# Residue replacements in an antibody Fv designed against a Hymenobacter protein

The target was a carboxypeptidase regulatory-like domain-containing protein from Hymenobacter.

Target sequence: MREQEVVHFRTVPGKAPVLFGQVQAVDDAGRYPMATSSVSVDGKVYYTNALGAYRVPVAVGKHQLVVEHTGVRSSRASVKVEPGDSVQVNFYLRYAD

Starting Fv, numbered sequentially along each chain: VH: QVQLVESGGGVVQPGRSLRLSCAASGFTVSDYFMHWVRQAPGKGLEWVALIPPGEDQNYYADSVKGRFTISRDNSKNTVYLQVNTLRAEDTALYYCARARASRGGRPSFTFAYWGQGTLVTVSS VL: QSVLTQPPSVSAAPGQMVTISCSGSSSKIGRFYFSWYQHLPGTAPKLLIYDNNKRASGIPDRFSGSKSGTSVTLGITGLQTGDEADYYCGTELFYKAKVVFGGGTKLTVL

In silico complex, binder last:
Amino acid sequence: MREQEVVHFRTVPGKAPVLFGQVQAVDDAGRYPMATSSVSVDGKVYYTNALGAYRVPVAVGKHQLVVEHTGVRSSRASVKVEPGDSVQVNFYLRYAD
Amino acid sequence: QVQLVESGGGVVQPGRSLRLSCAASGFTVSDYFMHWVRQAPGKGLEWVALIPPGEDQNYYADSVKGRFTISRDNSKNTVYLQVNTLRAEDTALYYCARARASRGGRPSFTFAYWGQGTLVTVSS
Amino acid sequence: QSVLTQPPSVSAAPGQMVTISCSGSSSKIGRFYFSWYQHLPGTAPKLLIYDNNKRASGIPDRFSGSKSGTSVTLGITGLQTGDEADYYCGTELFYKAKVVFGGGTKLTVL
């Protein structure tokens, strides 16, 4: 099972790049949005909303994402963002033992 | 040392409003998930609302959604609960609570610090 | 009905041992992390146990927590009259950013 999904969108010339996506816990029965997950982007922490969603404006370049919540294993992603990118990074978290 | 002091409770008629305050010392309220928990007479603890460290969405128990609003004034290091359209079943001792873990890392909703509570009585 | 079920009361003599159970009505409860709170009359609630079995700072080791399946247990040994209180289990429904408590258990030390 894939732990992350990364999709690049080039949407608007000159617009600041954005990282966005959803955080979900996944089991045999389905997917569950993870509200209040911490999403760290280069050490700065944001929290997901009730739909498990986050949106972060970022600079051009490489970025490190770390996603954490109680009850699940942490997940990491590294993405490269180019000028005018909107990059969707979705996280599919496994429960911690 | 961490301290939470609630205020703003009182006796009010049904349909009226109050603003409860939770003055914090020993930590910065914007670094933690802050919560309100209430206890009705003769009943157990009931979670009411939370406000995350950042500018993110607040969350409410179904019993108060649409009537109560949690907020924060970082310059006063204070958390508020606006309690509107009060009903008899809202009569309770209202506690402010701070989560054990700070901003960053794994969120945790265990309540390591509590205030002494402020009493709200809704009586006609 | 409460998502978390606790016995309404338990009792034991000073020096003895008691356990307080907390069980969920859903199989998903088995994934959650549980906490235990002591509530002495006229005081603020006090965190005893977090993450199922970790003692909070300053809590003596005669308090313990354990979890098996959808059920968690608070154990208290060497009972003292000062342990007479209400005890609540709690958990976060992290899918929904909600916190739930059990109905509470009154411990009487006879």
């Amino acid at each position: 099972m894939r732990e992350q999904e990364v999709v690049h969108f080039r949407t608007v010339p000159g617009k600041a790049p954005v990282l966005f996506g959803q955080v979900q816990a996944v089991d045999d029965a389905g997917r569950y949005p993870m509200a209040t997950s911490s999403v760290s982007v280069d050490g700065k922490v944001y929290y997901t909303n009730a739909l498990g969603a986050y949106r972060v404006p970022v600079a051009v370049g490489k970025h490190q994402l770390v996603v954490e919540h109680t009850g699940v294993r942490s997940s990491r992603a590294s993405v490269k963002v180019e000028p005018g990118d909107s990059v969707q990074v979705n996280f599919y978290l496994r429960y911690a033992d | 040392q961490v301290q939470l002091v609630e205020s703003g409770g009182g006796v009010v008629q049904p349909g009226r409003s109050l603003r409860l305050s939770c003055a914090a010392s020993g930590f910065t309220v914007s670094d933690y998930f802050m919560h309100w928990v209430r206890q009705a007479p003769g009943k157990g603890l009931e979670w009411v609302a939370l406000i995350p460290p950042g500018e993110d969405q607040n969350y409410y128990a179904d019993s108060v959604k649409g009537r109560f609003t949690i907020s924060r004034d970082n310059s006063k290091n204070t958390v508020y609960l606006q309690v509107n359209t009060l009903r008899a079943e809202d009569t309770a001792l209202y506690y402010c609570a701070r989560a054990r873990a700070s901003r960053g890392g794994r969120p945790s909703f265990t309540f390591a610090y509590w205030g002494q509570g402020t009493l709200v009585t809704v009586s006609s | 009905q409460s998502v978390l079920t606790q016995p309404p009361s338990v009792s034991a003599a000073p020096g003895q041992m008691v356990t307080i159970s907390c069980s969920g009505s859903s199989s998903k409860i088995g994934r959650f992390y549980f906490s235990w709170y002591q509530h002495l009359p006229g005081t603020a609630p006090k965190l005893l146990i977090y993450d199922n079995n970790k003692r909070a700072s300053g809590i003596p080791d005669r308090f313990s927590g354990s979890k098996s399946g959808t059920s968690v247990t608070l154990g208290i040994t060497g009972l003292q009259t000062g342990d007479e209180a209400d005890y609540y289990c709690g958990t976060e429904l992290f899918y929904k950013a909600k916190v739930v408590f059990g109905g509470g258990t009154k411990l009487t030390v006879l």

All structures and binding outcomes were computational predictions, and none was measured experimentally.

## Trial 1: heavy-chain P53->M / light-chain F94->L

Heavy-chain P53->M / light-chain F94->L ranked far worse than the starting design, which remained the incumbent. Heavy-chain P53 had rested against target Y47, and light-chain F94 against target M34, H69 and Y95. The variant could not be placed reliably, so lost ring packing at either site was only a possible explanation.

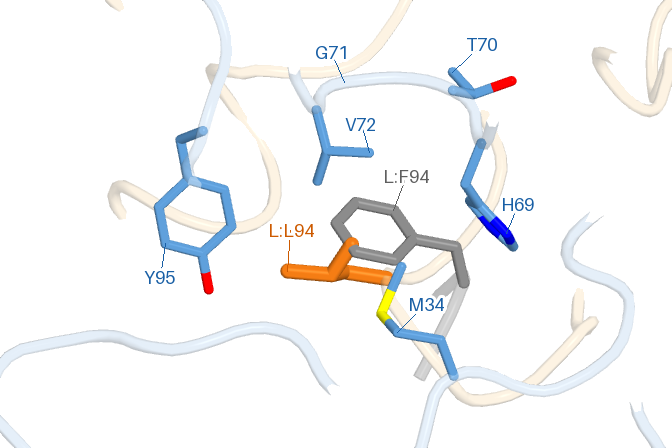
Light-chain F94->L near target M34, H69 and Y95, with the old side chain gray, the new one orange and target residues blue. Only one of the repeated predictions is pictured each time, with dashes for its possible hydrogen bonds; the discussion ignores those that don't recur across predictions.

## Trial 2: heavy-chain G104->R / light-chain A97->I

Heavy-chain G104->R / light-chain A97->I was predicted to diminish binding greatly. The glycine had grazed target V45 and Y47, and the alanine target A35 and T36. Larger side chains may have crowded these close approaches, although no dependable pose emerged to show it.

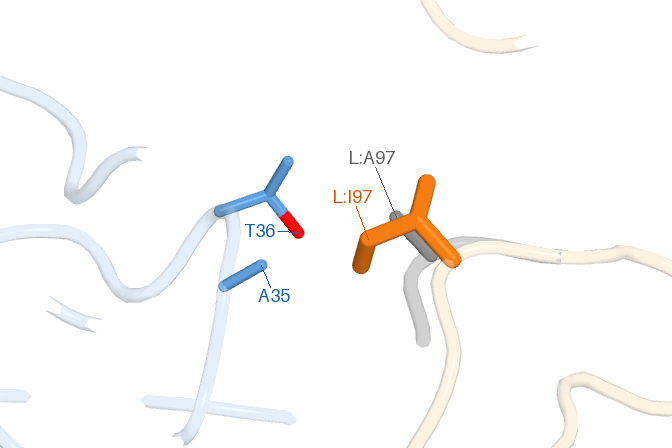
Light-chain A97->I beside target A35 and T36.

## Trial 3: heavy-chain P53->V / light-chain R31->W / light-chain Y95->V

With heavy-chain P53->V / light-chain R31->W / light-chain Y95->V, the design ranked far worse. The replacements removed the proline lying against target Y47, the arginine forming a salt bridge with target D27, and the tyrosine that contacted target Y32 and hydrogen-bonded to target Y95. The new pose was uncertain, and no single replacement could be blamed.

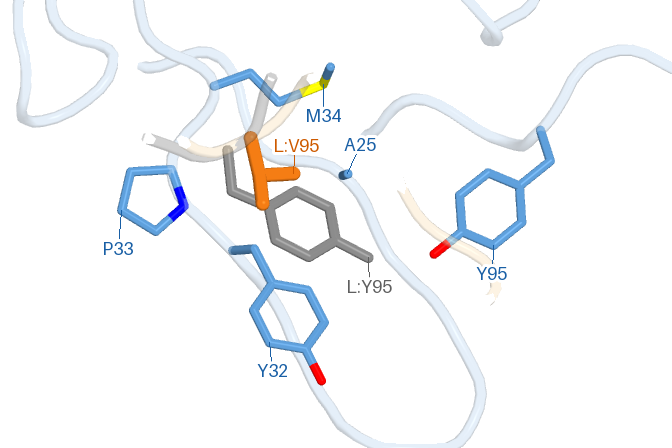
Light-chain Y95->V with target Y32, M34 and Y95.

## Trial 4: heavy-chain E55->Q / light-chain G30->A / light-chain R31->H

Heavy-chain E55->Q / light-chain G30->A / light-chain R31->H ranked better and became the incumbent. Where their predecessors had made no consistent contact, heavy-chain Q55 lay against target Y47 and light-chain A30 brushed target D97. Light-chain H31 kept the packing against target Y95 and exchanged the salt bridge to target D27 for a hydrogen bond to target D97.

Light-chain K28 now paired with target D27, perhaps compensating for the arginine, and the backbone of heavy-chain R106 gained a hydrogen bond to target E68. The individual contributions were not separable.

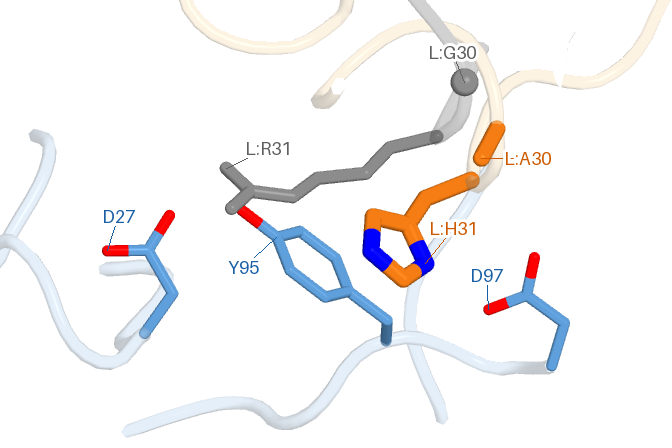
Light-chain G30->A / R31->H near target D27, Y95 and D97.

## Trial 5: heavy-chain Q55->G / light-chain H31->R

Heavy-chain Q55->G / light-chain H31->R ranked worse than the new incumbent. Glycine gave up the contact with target Y47. The restored arginine still met target Y95, but neither kept the hydrogen bond to target D97 nor recovered its salt bridge to target D27, which also lost light-chain K28 as a partner. Losses on either chain could have accounted for the decline.

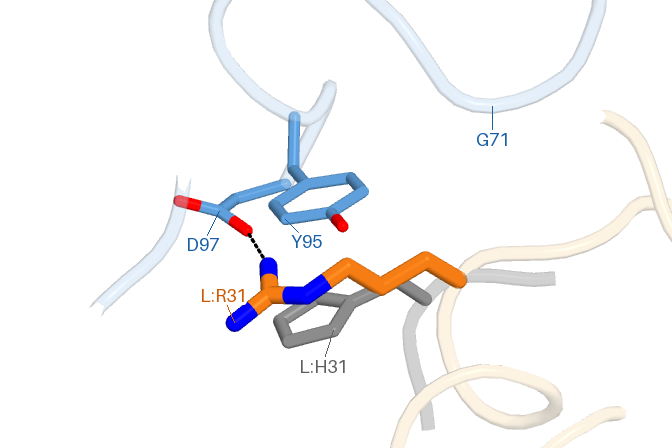
Light-chain H31->R alongside target G71, Y95 and D97.

## Trial 6: heavy-chain Q57->F / heavy-chain G105->E / light-chain K28->M

Heavy-chain Q57->F / heavy-chain G105->E / light-chain K28->M was predicted to diminish binding sharply. Phenylalanine extended the contact with target N49 to Y47 and T48. However, heavy-chain E105 lost glycine's backbone hydrogen bond to target S38, and uncharged light-chain M28 lost both the salt bridge to target D27 and the packing against target Y32. Hydrogen bonds to target E68 and D97 also disappeared. The added aromatic contact apparently could not offset these losses.

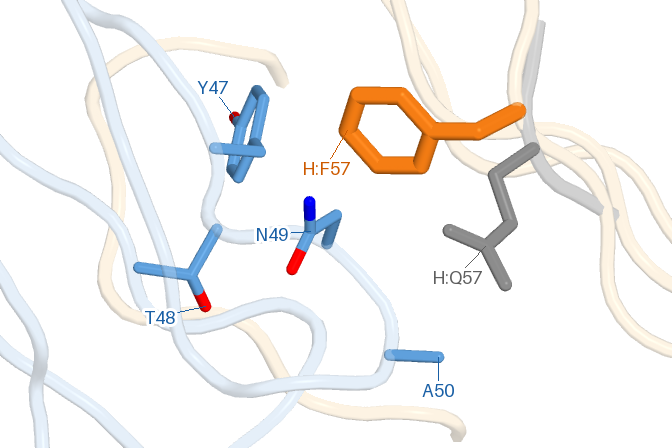
Heavy-chain Q57->F beside target Y47, T48, N49 and A50.

## Trial 7: heavy-chain R106->N / P107->I

The design carrying heavy-chain R106->N / P107->I ranked far worse. Arginine had lain along target E68, H69 and T70, proline against target S37, S38 and E68, and both had hydrogen-bonded to the target through their backbones. No reliable pose was obtained. Because proline restricts backbone motion, its removal may have unsettled CDR-H3, while the shorter asparagine may have lacked arginine's reach.

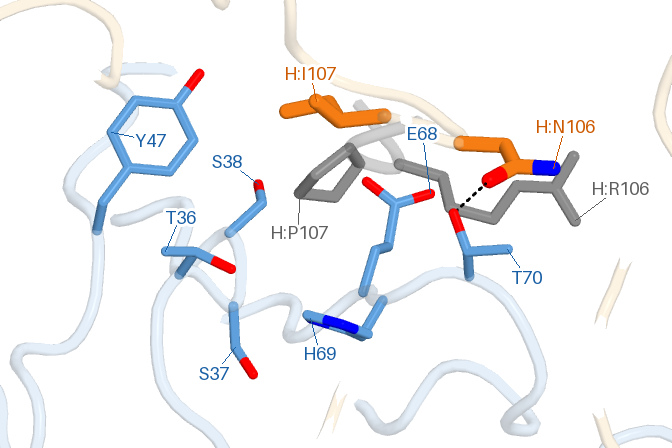
Heavy-chain R106->N / P107->I with target S38, E68, H69 and T70.

## Trial 8: heavy-chain Q55->W / G104->W / P107->N

Heavy-chain Q55->W / G104->W / P107->N was predicted to diminish binding severely. The glutamine and glycine had both bordered target Y47, where two tryptophans may have been too bulky. The proline that contacted target S38 and shared a backbone hydrogen bond with target T70 was also removed again. The modeled complex was too uncertain to distinguish these explanations.

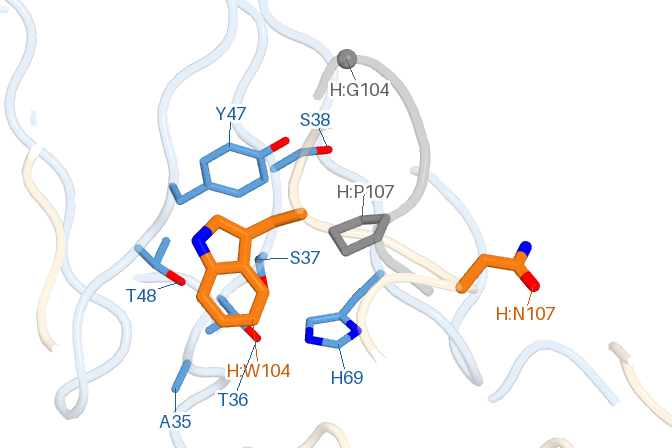
Heavy-chain G104->W / P107->N, overlaid on the incumbent's pose, near target S38, Y47 and H69.

## Trial 9: heavy-chain G104->S

Heavy-chain G104->S left the ranking essentially unchanged, and the incumbent was kept. Serine lost glycine's marginal contacts with target V45 and Y47. Elsewhere, a hydrogen bond to target Y47 and packing against target H69 appeared, while a hydrogen bond to target E68 and packing against target D97 vanished. The position seemed to tolerate a small side chain without benefiting from it.

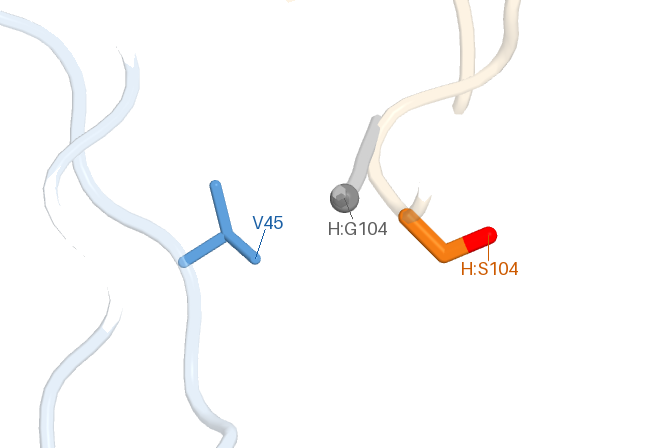
Heavy-chain G104->S next to target V45.

## Trial 10: heavy-chain F109->T

On its own, heavy-chain F109->T ranked worse. Phenylalanine had rested against target T36, whereas threonine made no lasting contact with the target. This isolated replacement suggested that the position needed the reach and nonpolar surface of a large side chain.

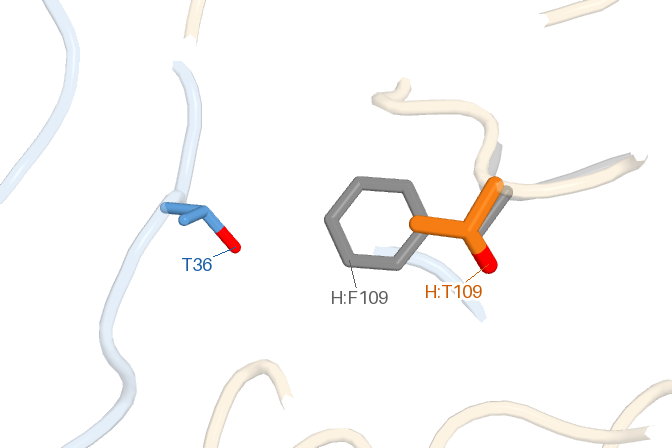
Heavy-chain F109->T next to target T36.

## Trial 11: heavy-chain G104->D / light-chain F94->G

Heavy-chain G104->D / light-chain F94->G was predicted to diminish binding. Aspartate only skimmed target V45, and glycine left glancing contacts where the phenyl ring had packed against target M34 and Y95. New hydrogen bonds reached target Y47 and T70, but heavy-chain R106 stopped packing against the latter. The missing ring was a plausible cause, although the added charge could have contributed.

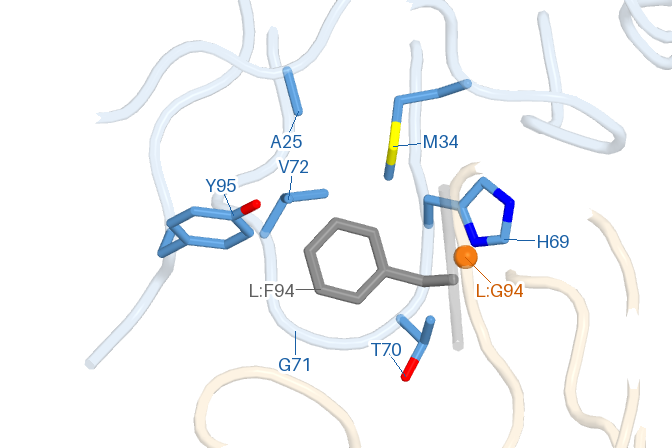
Light-chain F94->G among target M34, H69, T70 and Y95.

## Trial 12: heavy-chain Y59->E / R103->Q / R106->F

After heavy-chain Y59->E / R103->Q / R106->F, the design ranked far worse. The tyrosine had covered target A35, T36 and A50 and hydrogen-bonded to the backbone of that last residue, a patch probably ill suited to a carboxylate. Heavy-chain R103 had contacted target Y47, and heavy-chain R106 target E68, H69 and T70. With all three altered and no trustworthy pose, the cause remained unresolved.

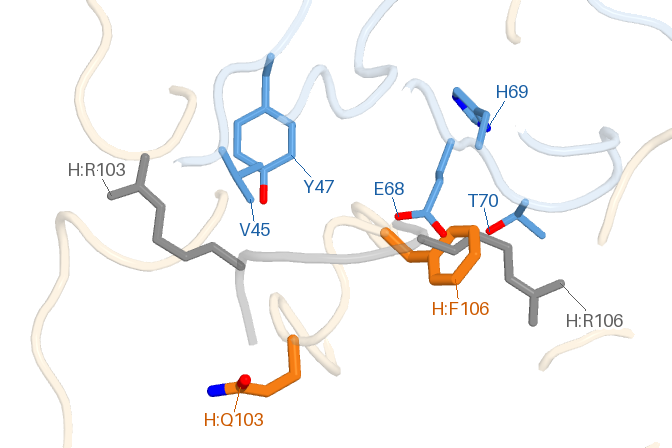
Heavy-chain R103->Q / R106->F with target V45, Y47, E68, H69 and T70.

## Trial 13: heavy-chain P52->V

Heavy-chain P52->V was predicted to boost binding and was carried forward. Proline had made no persistent target contact, but valine packed against target Y47. Heavy-chain Q55 and Q57 also gained hydrogen bonds to the backbone of target Y47 and T48, respectively, although heavy-chain R106 lost its bond to target E68. Valine offered a nonpolar surface suited to tyrosine and may also have let CDR-H2 settle against this target strand.

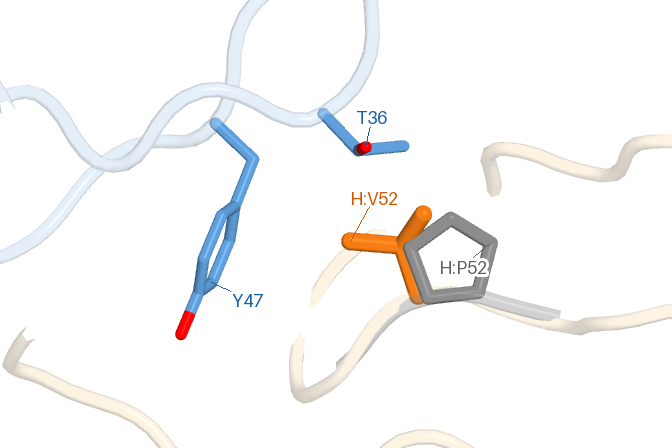
Heavy-chain P52->V near target T36 and Y47.

## Trial 14: heavy-chain Q57->E / light-chain E92->Y

Heavy-chain Q57->E / light-chain E92->Y produced a design that ranked better and took over as the incumbent. Light-chain E92 had only grazed target T36, H69 and T70, whereas tyrosine hydrogen-bonded to target T36 and packed against target H69. Heavy-chain F109 shifted from target T36 to H69. Heavy-chain E57 stayed against target N49 but lost the hydrogen bond to the backbone of target T48. The contacts pointed to tyrosine's ring and hydroxyl as a good match for this site, but neither replacement was tested alone.

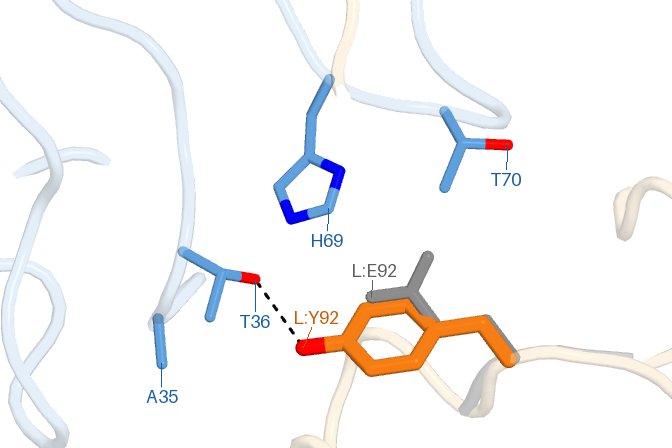
Light-chain E92->Y among target A35, T36, H69 and T70.

## Trial 15: heavy-chain A101->I / light-chain F94->Y

Heavy-chain A101->I / light-chain F94->Y ranked worse. Tyrosine preserved the packing against target M34 and Y95, added a hydrogen bond to the latter and reached target A25. Neither alanine nor isoleucine engaged the target consistently, yet CDR-H3 contacts changed: heavy-chain R103 and G104 lost hydrogen bonds to target V45 and Y47, while heavy-chain G105 and P107 gained bonds to target Y47 and T70. These mixed changes did not clearly explain the outcome.

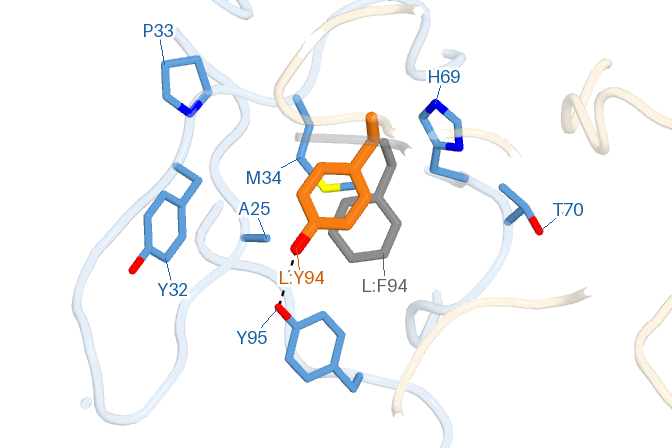
Light-chain F94->Y with target A25, M34 and Y95.

## Trial 16: light-chain H31->M

Light-chain H31->M was predicted to diminish binding, so histidine was retained. Both residues lay against target Y95, and the contacts therefore offered no explanation. Histidine's compact, polar ring may have suited the site better than flexible methionine.

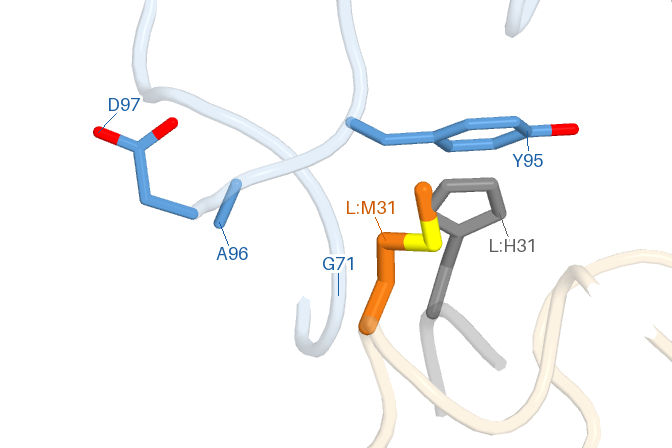
Light-chain H31->M beside target Y95, A96 and D97.

## The final design

The best design came from trial 14 and ranked far better than the start, with a confidently predicted interface. It carried heavy-chain P52->V / E55->Q / Q57->E and light-chain G30->A / R31->H / E92->Y.

Final Fv: VH: QVQLVESGGGVVQPGRSLRLSCAASGFTVSDYFMHWVRQAPGKGLEWVALIVPGQDENYYADSVKGRFTISRDNSKNTVYLQVNTLRAEDTALYYCARARASRGGRPSFTFAYWGQGTLVTVSS VL: QSVLTQPPSVSAAPGQMVTISCSGSSSKIAHFYFSWYQHLPGTAPKLLIYDNNKRASGIPDRFSGSKSGTSVTLGITGLQTGDEADYYCGTYLFYKAKVVFGGGTKLTVL

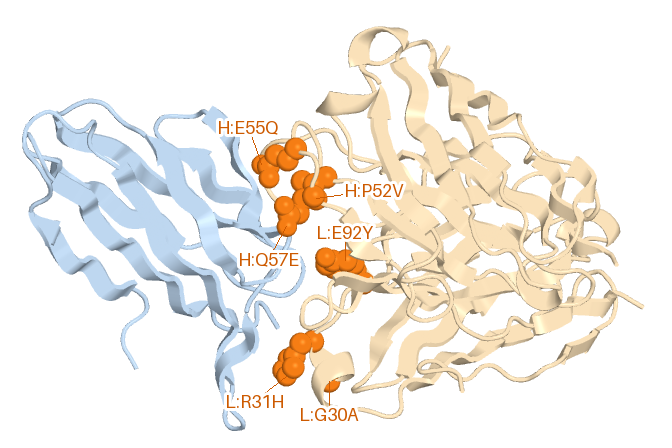
The final complex, with the target pale blue, the binder pale orange and side chains that differ from the start shown as orange spheres.

## What the predictions favored against this target

The predictions favored nonpolar packing around target Y47, supplied by heavy-chain F33, V52 and P53, with heavy-chain Q55 providing a polar partner for the target backbone. The valine was the only improvement demonstrated in isolation. Heavy-chain Y59 added a ring and a hydrogen bond at target A50.

Aromatic side chains were also favored around target T36 and H69, at heavy-chain F109 and probably light-chain Y92. Target M34 and Y95 were best served by light-chain F94, although its alternatives were always tested with other replacements. Histidine was preferred to methionine at light-chain position 31, and light-chain K28 remained the polar partner of target Y32. In CDR-H3, the best design kept heavy-chain R103, G104, G105, R106 and P107, combining long side chains, backbone hydrogen bonds and a rigid proline along target S38, V45, Y47, H69 and T70.

The rankings argued against shrinking the interface aromatics, placing bulky or charged residues at the CDR-H3 glycines, or replacing heavy-chain P53, R106 or P107, though most of this evidence came from combined replacements. New contacts were no guarantee of a better prediction when existing ones were lost alongside them.